Designing a nanobody against a glycerophosphodiester phosphodiesterase

The target is a glycerophosphodiester phosphodiesterase from Flavobacteriaceae. The site combines largely hydrophobic strands with neighbouring helices and loops rich in polar residues. All structures and outcomes here are computer predictions, untested by experiment.

Target sequence: MKTKILKMGHRGAMAYVAENTLESIKKALSYHVDGVEVDVHVCASGELVVFHDFTLDRITNGTGEISKYTLSELKKLRVKHEFEIPTLNEVLDLLDAKYIINIELKGKNTALKTCETIHYYIKEKGWSYSQFLVSSFQHHELEAVFACDKKIPLGVLTKASVAEAIEFAETIKASAIHPNVALLTSENVKTAQKKGYKVNTWTVNDSETIERVKAYGVDAIISDYPDRL

Starting nanobody: QVQLQESGGGLVQPGGSLRLSCSASGSISDMDKVGWYRQALGKQRELVANINDVGGAYYIDSVKGRFTISRDNAKNMVYLQMNSLKPEDTAVYFCNAAKAEGAWGVNAEYYWGQGTQVTVSS

Structure prediction before any mutation:
Amino acid sequence: MKTKILKMGHRGAMAYVAENTLESIKKALSYHVDGVEVDVHVCASGELVVFHDFTLDRITNGTGEISKYTLSELKKLRVKHEFEIPTLNEVLDLLDAKYIINIELKGKNTALKTCETIHYYIKEKGWSYSQFLVSSFQHHELEAVFACDKKIPLGVLTKASVAEAIEFAETIKASAIHPNVALLTSENVKTAQKKGYKVNTWTVNDSETIERVKAYGVDAIISDYPDRL
Amino acid sequence: QVQLQESGGGLVQPGGSLRLSCSASGSISDMDKVGWYRQALGKQRELVANINDVGGAYYIDSVKGRFTISRDNAKNMVYLQMNSLKPEDTAVYFCNAAKAEGAWGVNAEYYWGQGTQVTVSS
């Protein structure tokens, strides 16, 4: 049986619609992706919001640290003058248990609330554990999710070393490593897979690089241009 | 290669109850979701309820509070208890099982039964 390579929209379809918005995610879904990748922070009122940067300034009419604002305050802002900052709950409701999701733990102390949110959606909203993967560069956040629920699939992000990502992945029984595409070779993909790890690579946008990582046999490709996958 | 067979359908008056059963030819313990879909005459097949491998159940709004799904992994059975039945519940009901292929297994293998008719009519 041929192994399918999963098609993942980075922050939705950020090449086409403002990143980490419900509208960007809808756009990615229109390209028949398997799922989306999103970034989360805990805001001042305790909700998980979907946003990449630690500060609001680059893509919104707000300024300063996202963690300093309540959800109500954040909902008054606009991403690229058009769209609201979504909550993780709103993203999951949009996906309606029909897609997979990679939740990246970007902010501080996101692990507990993420774990609680996943439990709610599995218990109440028809999701299964296999539809979630929680990734991070922050090892302590992944350790906290592992301590909370060993069934939640984990992915170790790296832009430095595939080998070191595997070493950490062993300590938390992670399902996957998420190496930056610049780190990949045919050999290190196969080595990780022989050790039982999925290889999910990011961010792969140009057609030549897409074909190269497909030839390596990666398990998923995360792209700003999910239509090219 | 799991085969699913439904039973328990039939004709019932509004307000009545039926219990649908689905027997699997193999293990359902490794199925991520098992559940029930229905298809009324002239309509598309729609999800009714499913239940995941840890017992989390999902119901569409029109049946919530009236239908209860359960699974018995030891017996390879899936059940749908249907109470307070209404004429709009009339449909062919199909058992379904979905198996994920590892982490991120959406679009997994799907197994379908042949269907059992439920008719709610006075």

Numbering runs sequentially along each chain, without an antibody scheme. Initially, the nanobody's Asp32 and Lys33 in CDR1 and Asn52 in CDR2 make hydrogen bonds to the target. In CDR3, Trp104 lies against the target's Leu6, Met8, Ile100, Ile101, Asn102, Leu133 and Ala220. Each step mutates the parent sequence, the best design so far, and is compared with it.

Is there any binding benefit from K33M, V54F and G105L together? Prediction: None; they are a large liability. Methionine cannot reproduce Lys33's hydrogen bonds to the target's Gln131 and Gly126 backbone. The other mutations add bulk where Val54 rests on target Ile122 and Gly105 grazes target Ser130. The variant has no reliable placement, and any of the three could be responsible.

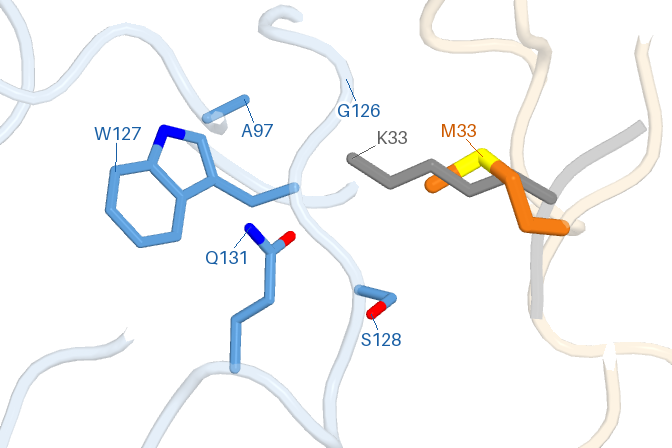
K33M near target Gly126 and Gln131, with the old side chain in gray, the new one in orange and target residues in blue. These views use one predicted model apiece and draw its polar contacts as dashes; only those that persist from model to model count as bonds in the text.

Can the N107K variant out-bind the parent sequence? Prediction: No, it falls short. Asn107 in CDR3 only brushes the target's Lys4, and with lysine there the binding pose becomes uncertain. Repulsion between the two lysines is a possible cause in this setting.

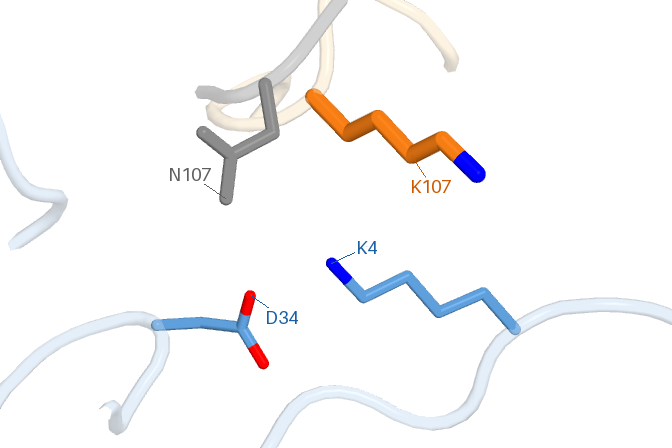
N107K with target Lys4 and Asp34.

Is binding tighter or looser after D32M? Prediction: Much looser. Asp32 hydrogen-bonds to the target's Ser130, and the methionine variant finds no convincing pose. Since this mutation comes alone, it suggests that a short polar side chain matters here.

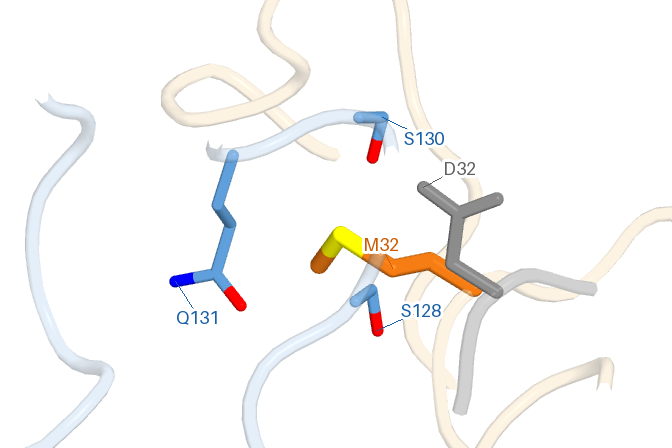
D32M beside target Ser128, Ser130 and Gln131.

Should the variant with D32E, G56Y and A100Y be labelled a gain, a loss or neutral for binding? Prediction: A large loss. Glutamate keeps Asp32's charge but reaches farther, perhaps spoiling the bond to target Ser130. Tyrosines may also crowd places where Gly56 skims target Ile122 and Lys123, and Ala100 skims Ser130. With no dependable pose, these explanations stay tentative.

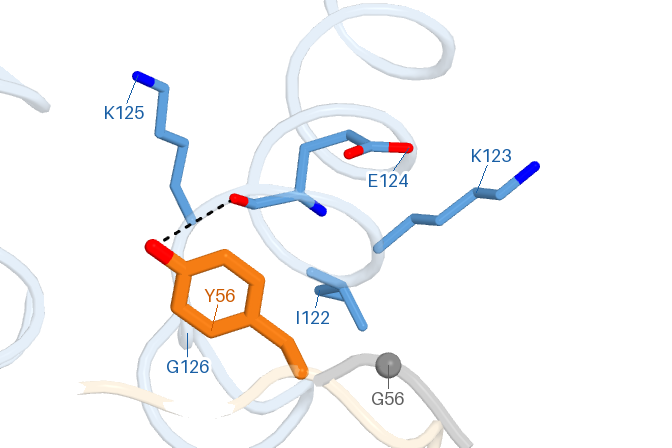
G56Y alongside target residues Ile122 to Gly126.

Which better describes the variant with N52E, G56P and Y58R, a stronger binder than the parent sequence or a weaker one? Prediction: A far weaker one. All three sit in CDR2. Asn52 hydrogen-bonds to the backbone of target Ile122 and Trp127, and glutamate lacks its amide donor. Proline restricts the loop, while arginine replaces a tyrosine lightly touching target Lys125 and Gly126. The complex is poorly defined, and the effects cannot be separated.

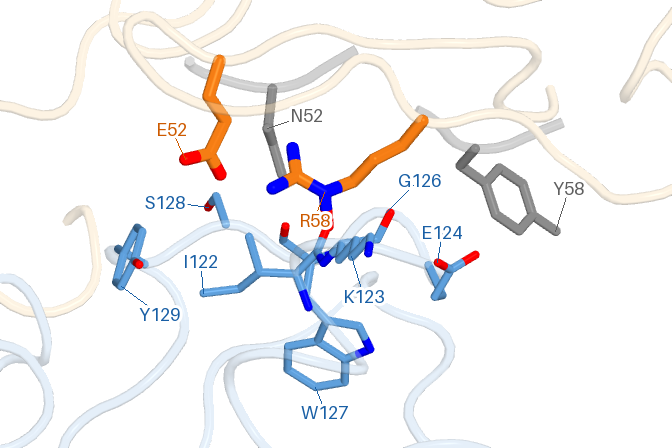
Y58R and N52E near target Ile122, Gly126 and Trp127.

Would the variant with D53N, G105L and V106F be a stronger or weaker candidate for binding? Prediction: Weaker, it seems. Asn53 loses Asp53's faint contact with target Lys151, and perhaps a charge attraction. Leu105 merely grazes target Leu6 and Ser130, and Phe106, like the valine before it, finds no lasting partner. The added hydrophobic bulk apparently buys little packing.

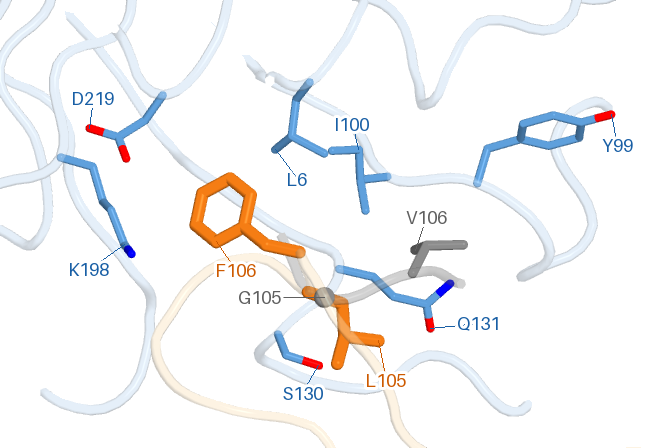
G105L and V106F near target Leu6, Ser130 and Lys198.

Does binding benefit from N52S with A103G? Prediction: No, the pair is a serious liability. Serine may be too short to keep Asn52's bonds to the target backbone, and glycine removes the methyl group that Ala103 sets against target Pro153. The variant cannot be placed with confidence, so neither cause is established.

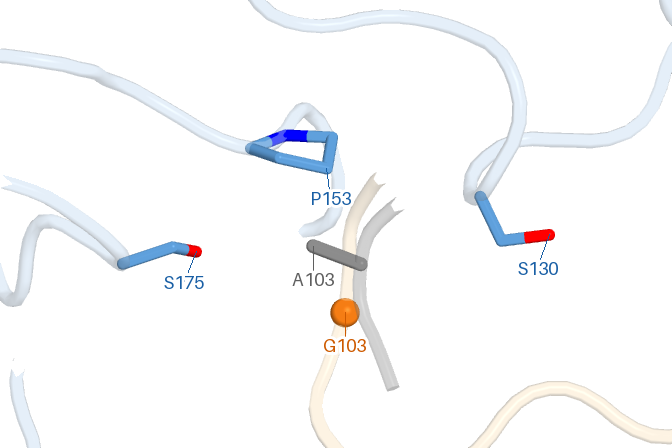
A103G with target Ser130, Pro153 and Ser175.

Can the variant with V54G and V106Q out-bind the parent sequence? Prediction: No, it falls far short. Glycine gives up Val54's hydrophobic contact with target Ile122, while glutamine replaces a valine that has no regular partner. The lost packing is a plausible cause, but no trustworthy pose emerges to support it.

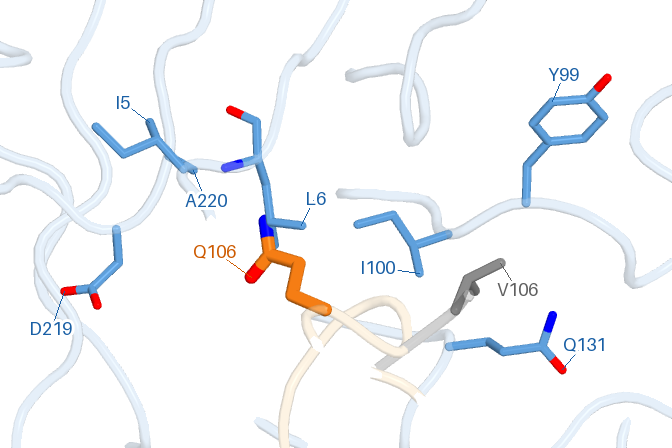
V106Q near target Leu6, Ile100 and Asp219, with the variant laid onto the earlier design's pose.

Do D32Y, G56D and A100Y make binding tighter or looser? Prediction: Much looser. Bulky rings replace Asp32 and Ala100, both next to target Ser130, and a charge replaces Gly56 beside target Ile122 and Lys123. The pose is again unresolved. Methionine, glutamate and tyrosine at position 32 all accompany large predicted losses, though only methionine is tested alone.

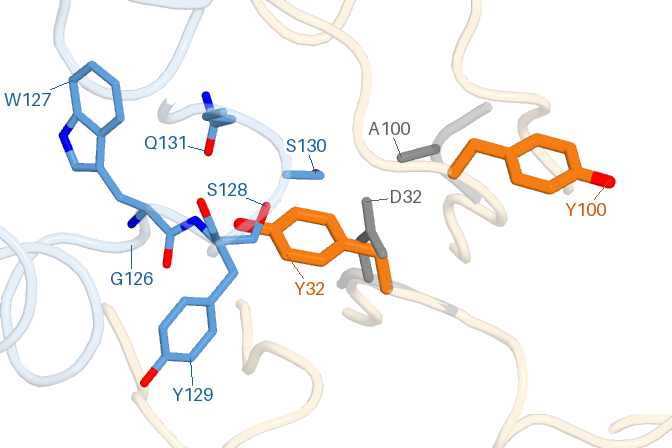
D32Y and A100Y near target Ser128, Ser130 and Gln131, with the variant laid onto the earlier design's pose.

Is A103G with V106Y a gain, a loss or neutral for binding? Prediction: A large gain. Where Val106 had no stable contact, tyrosine lies against the target's Leu6, Lys198 and Asp219 and hydrogen-bonds to Asn200. Its ring and hydroxyl seem suited to this partly hydrophobic, partly polar patch. Gly103 gives up target Pro153 and just touches Ser130, while the nanobody's Trp104 gains contact with target Phe132 and a hydrogen bond to the Gln131 backbone.

Glycine's flexibility may help the loop settle, but neither mutation is isolated. The earlier Phe106 and Gln106 variants carried other changes, so they do not prove that tyrosine is required. Both mutations enter the parent sequence.

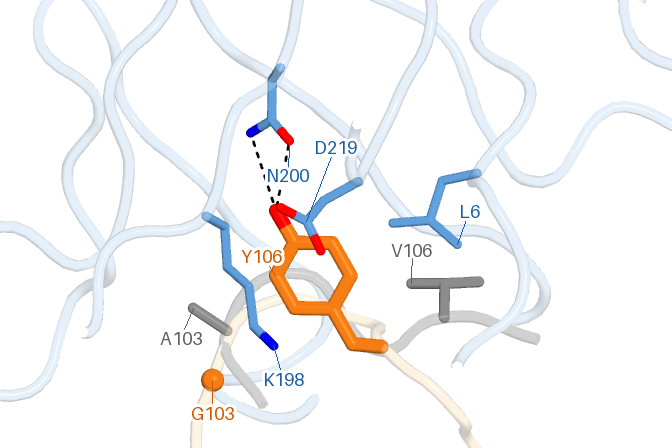
V106Y and A103G with target Leu6, Lys198, Asn200 and Asp219, with the old binder laid onto the new pose.

Is the variant with Y58R, N107K and E109Y better described as a stronger binder than the parent sequence, or a weaker one? Prediction: A stronger binder. Tyr58 rested on target Lys125 and Gly126; arginine instead reaches Asp96, forming a salt bridge and a hydrogen bond to its backbone, despite the like charge of nearby target Lys98. In CDR3, Tyr109 meets target Met1, where glutamate had no steady contact. Lys107 only skims target Lys2 and Thr3, loosening asparagine's contact with Thr3, and the nanobody's Lys33 stops packing against target Trp127.

The salt bridge and new ring contact may outweigh these costs. Y58R and N107K each appeared in a losing variant earlier, so their surroundings probably matter. All three mutations are carried forward.

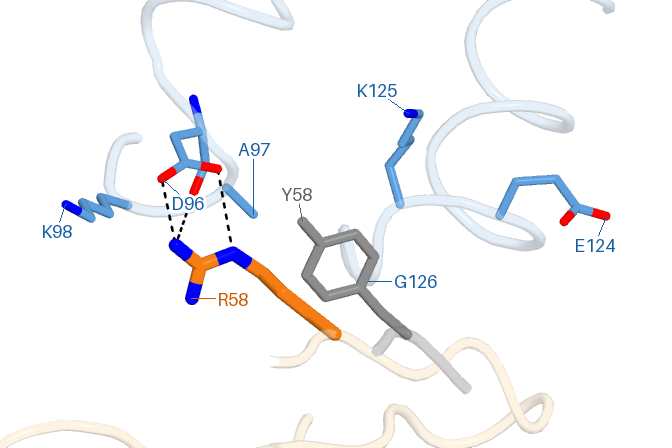
Y58R with target Asp96, Lys98, Lys125 and Gly126.

Would A100G with G103R make a stronger or weaker candidate for binding? Prediction: Much weaker, it seems. Gly100 loses alanine's light touch on target Ser130. Arg103 leaves Ser130 to lie against target Pro153 and Ser175, hydrogen-bonding to the latter, and the nanobody's Trp104 regains a backbone bond to Ser130 seen in the starting design. These added contacts do not explain the loss, though they may reflect a less favorable loop shape.

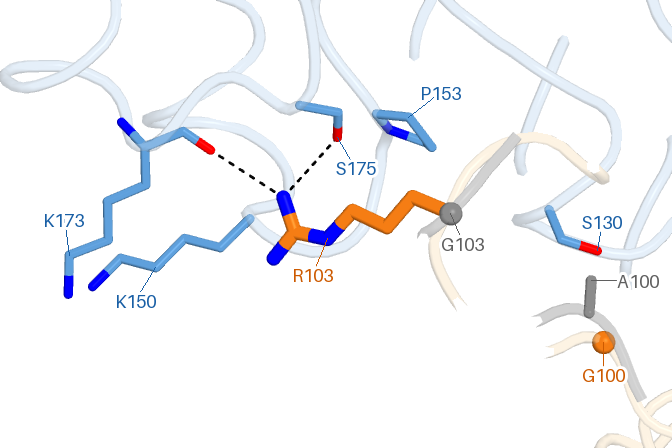
G103R and A100G near target Ser130, Pro153 and Ser175.

Is there a binding benefit from W104I and Y106L? Prediction: None; they are a major liability. Trp104 spans the target's hydrophobic strands and hydrogen-bonds to the backbone of Ile101 and Gln131, whereas isoleucine contacts only Pro153. Leu106 keeps target Leu6 and Lys198 but loses Asp219 and the bond to Asn200. Smaller aliphatic side chains apparently cannot replace this pair's broad rings and polar groups.

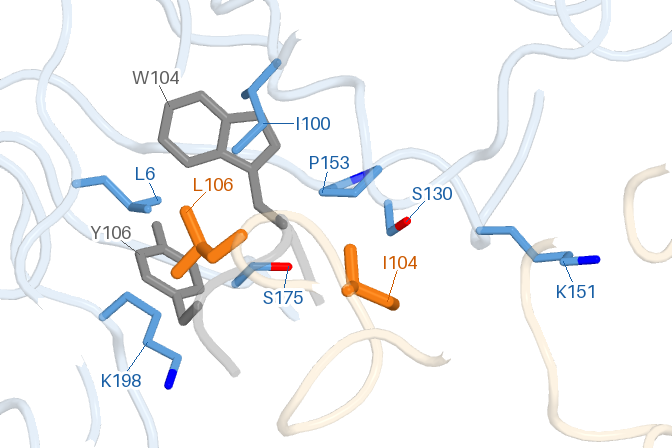
W104I and Y106L near target Leu6, Pro153 and Lys198, with the old binder laid onto the new pose.

Can the D30G variant out-bind the parent sequence? Prediction: No, it roughly ties. Neither aspartate nor glycine at this CDR1 position holds a contact with the target, which probably explains the indifference. The parent sequence keeps Asp30.

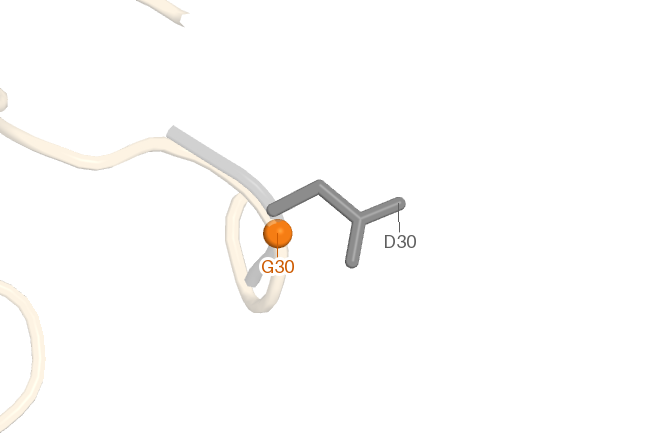
D30G, with no target residue close enough to be drawn.

Is binding tighter or looser after A108I? Prediction: Tighter. Ala108 in CDR3 shares a backbone hydrogen bond with target Lys2, while isoleucine has no persistent target contact. The contacts do not explain the improvement; the branched side chain might steady the loop. This mutation is kept.

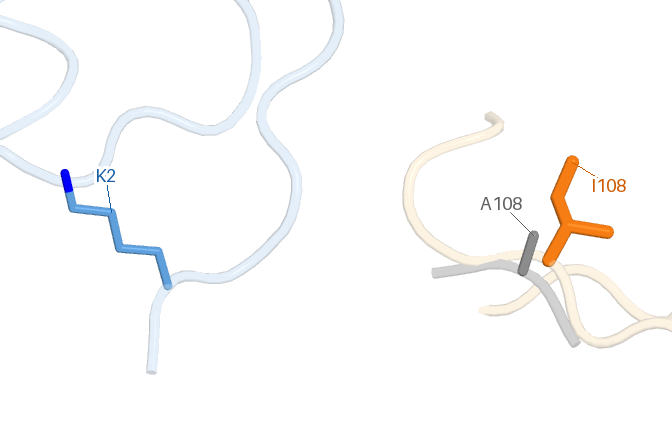
A108I beside target Lys2.

The best design overall carries Y58R, A103G, V106Y, N107K, A108I and E109Y. It has a confidently modelled interface and is predicted to bind far better than the starting nanobody.

Final nanobody: QVQLQESGGGLVQPGGSLRLSCSASGSISDMDKVGWYRQALGKQRELVANINDVGGARYIDSVKGRFTISRDNAKNMVYLQMNSLKPEDTAVYFCNAAKAEGGWGYKIYYYWGQGTQVTVSS

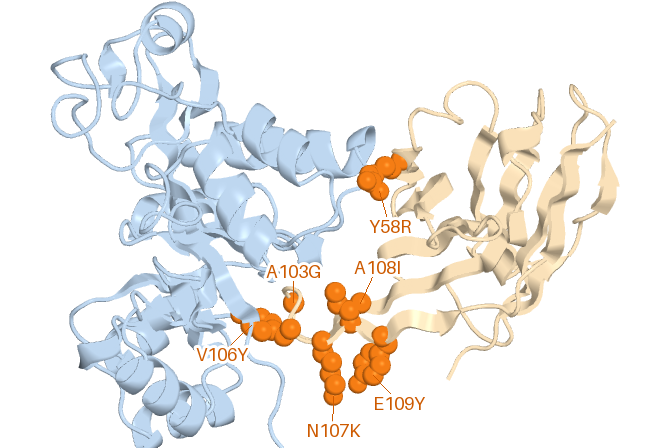
The final complex, with the target in pale blue, the nanobody in pale orange and side chains that differ from the start as orange spheres.

For this target, the predictions favor two aromatic anchors in the nanobody's CDR3: Trp104 for the hydrophobic strands and their backbone, and Tyr106 for the mixed patch around target Leu6 and Asn200. Glycines accompany them at 103 and 105, the latter bonding backbone to backbone with target Ser130. Around this core, they favor polar nanobody side chains of suitable reach: Asp32 for target Ser130, Lys33 for Gln131 and nearby backbone, Asn52 for the Ile122 and Trp127 backbone, and Arg58 for Asp96. Isoleucine is preferred to alanine at 108, for reasons unclear.

The predictions argue against replacing Asp32 or swapping both anchors for aliphatic residues. Variants that alter Lys33, Asn52, Val54, Gly56, Ala100 or Gly105, or put arginine at 103, also fare poorly, though always with other mutations that may share the blame.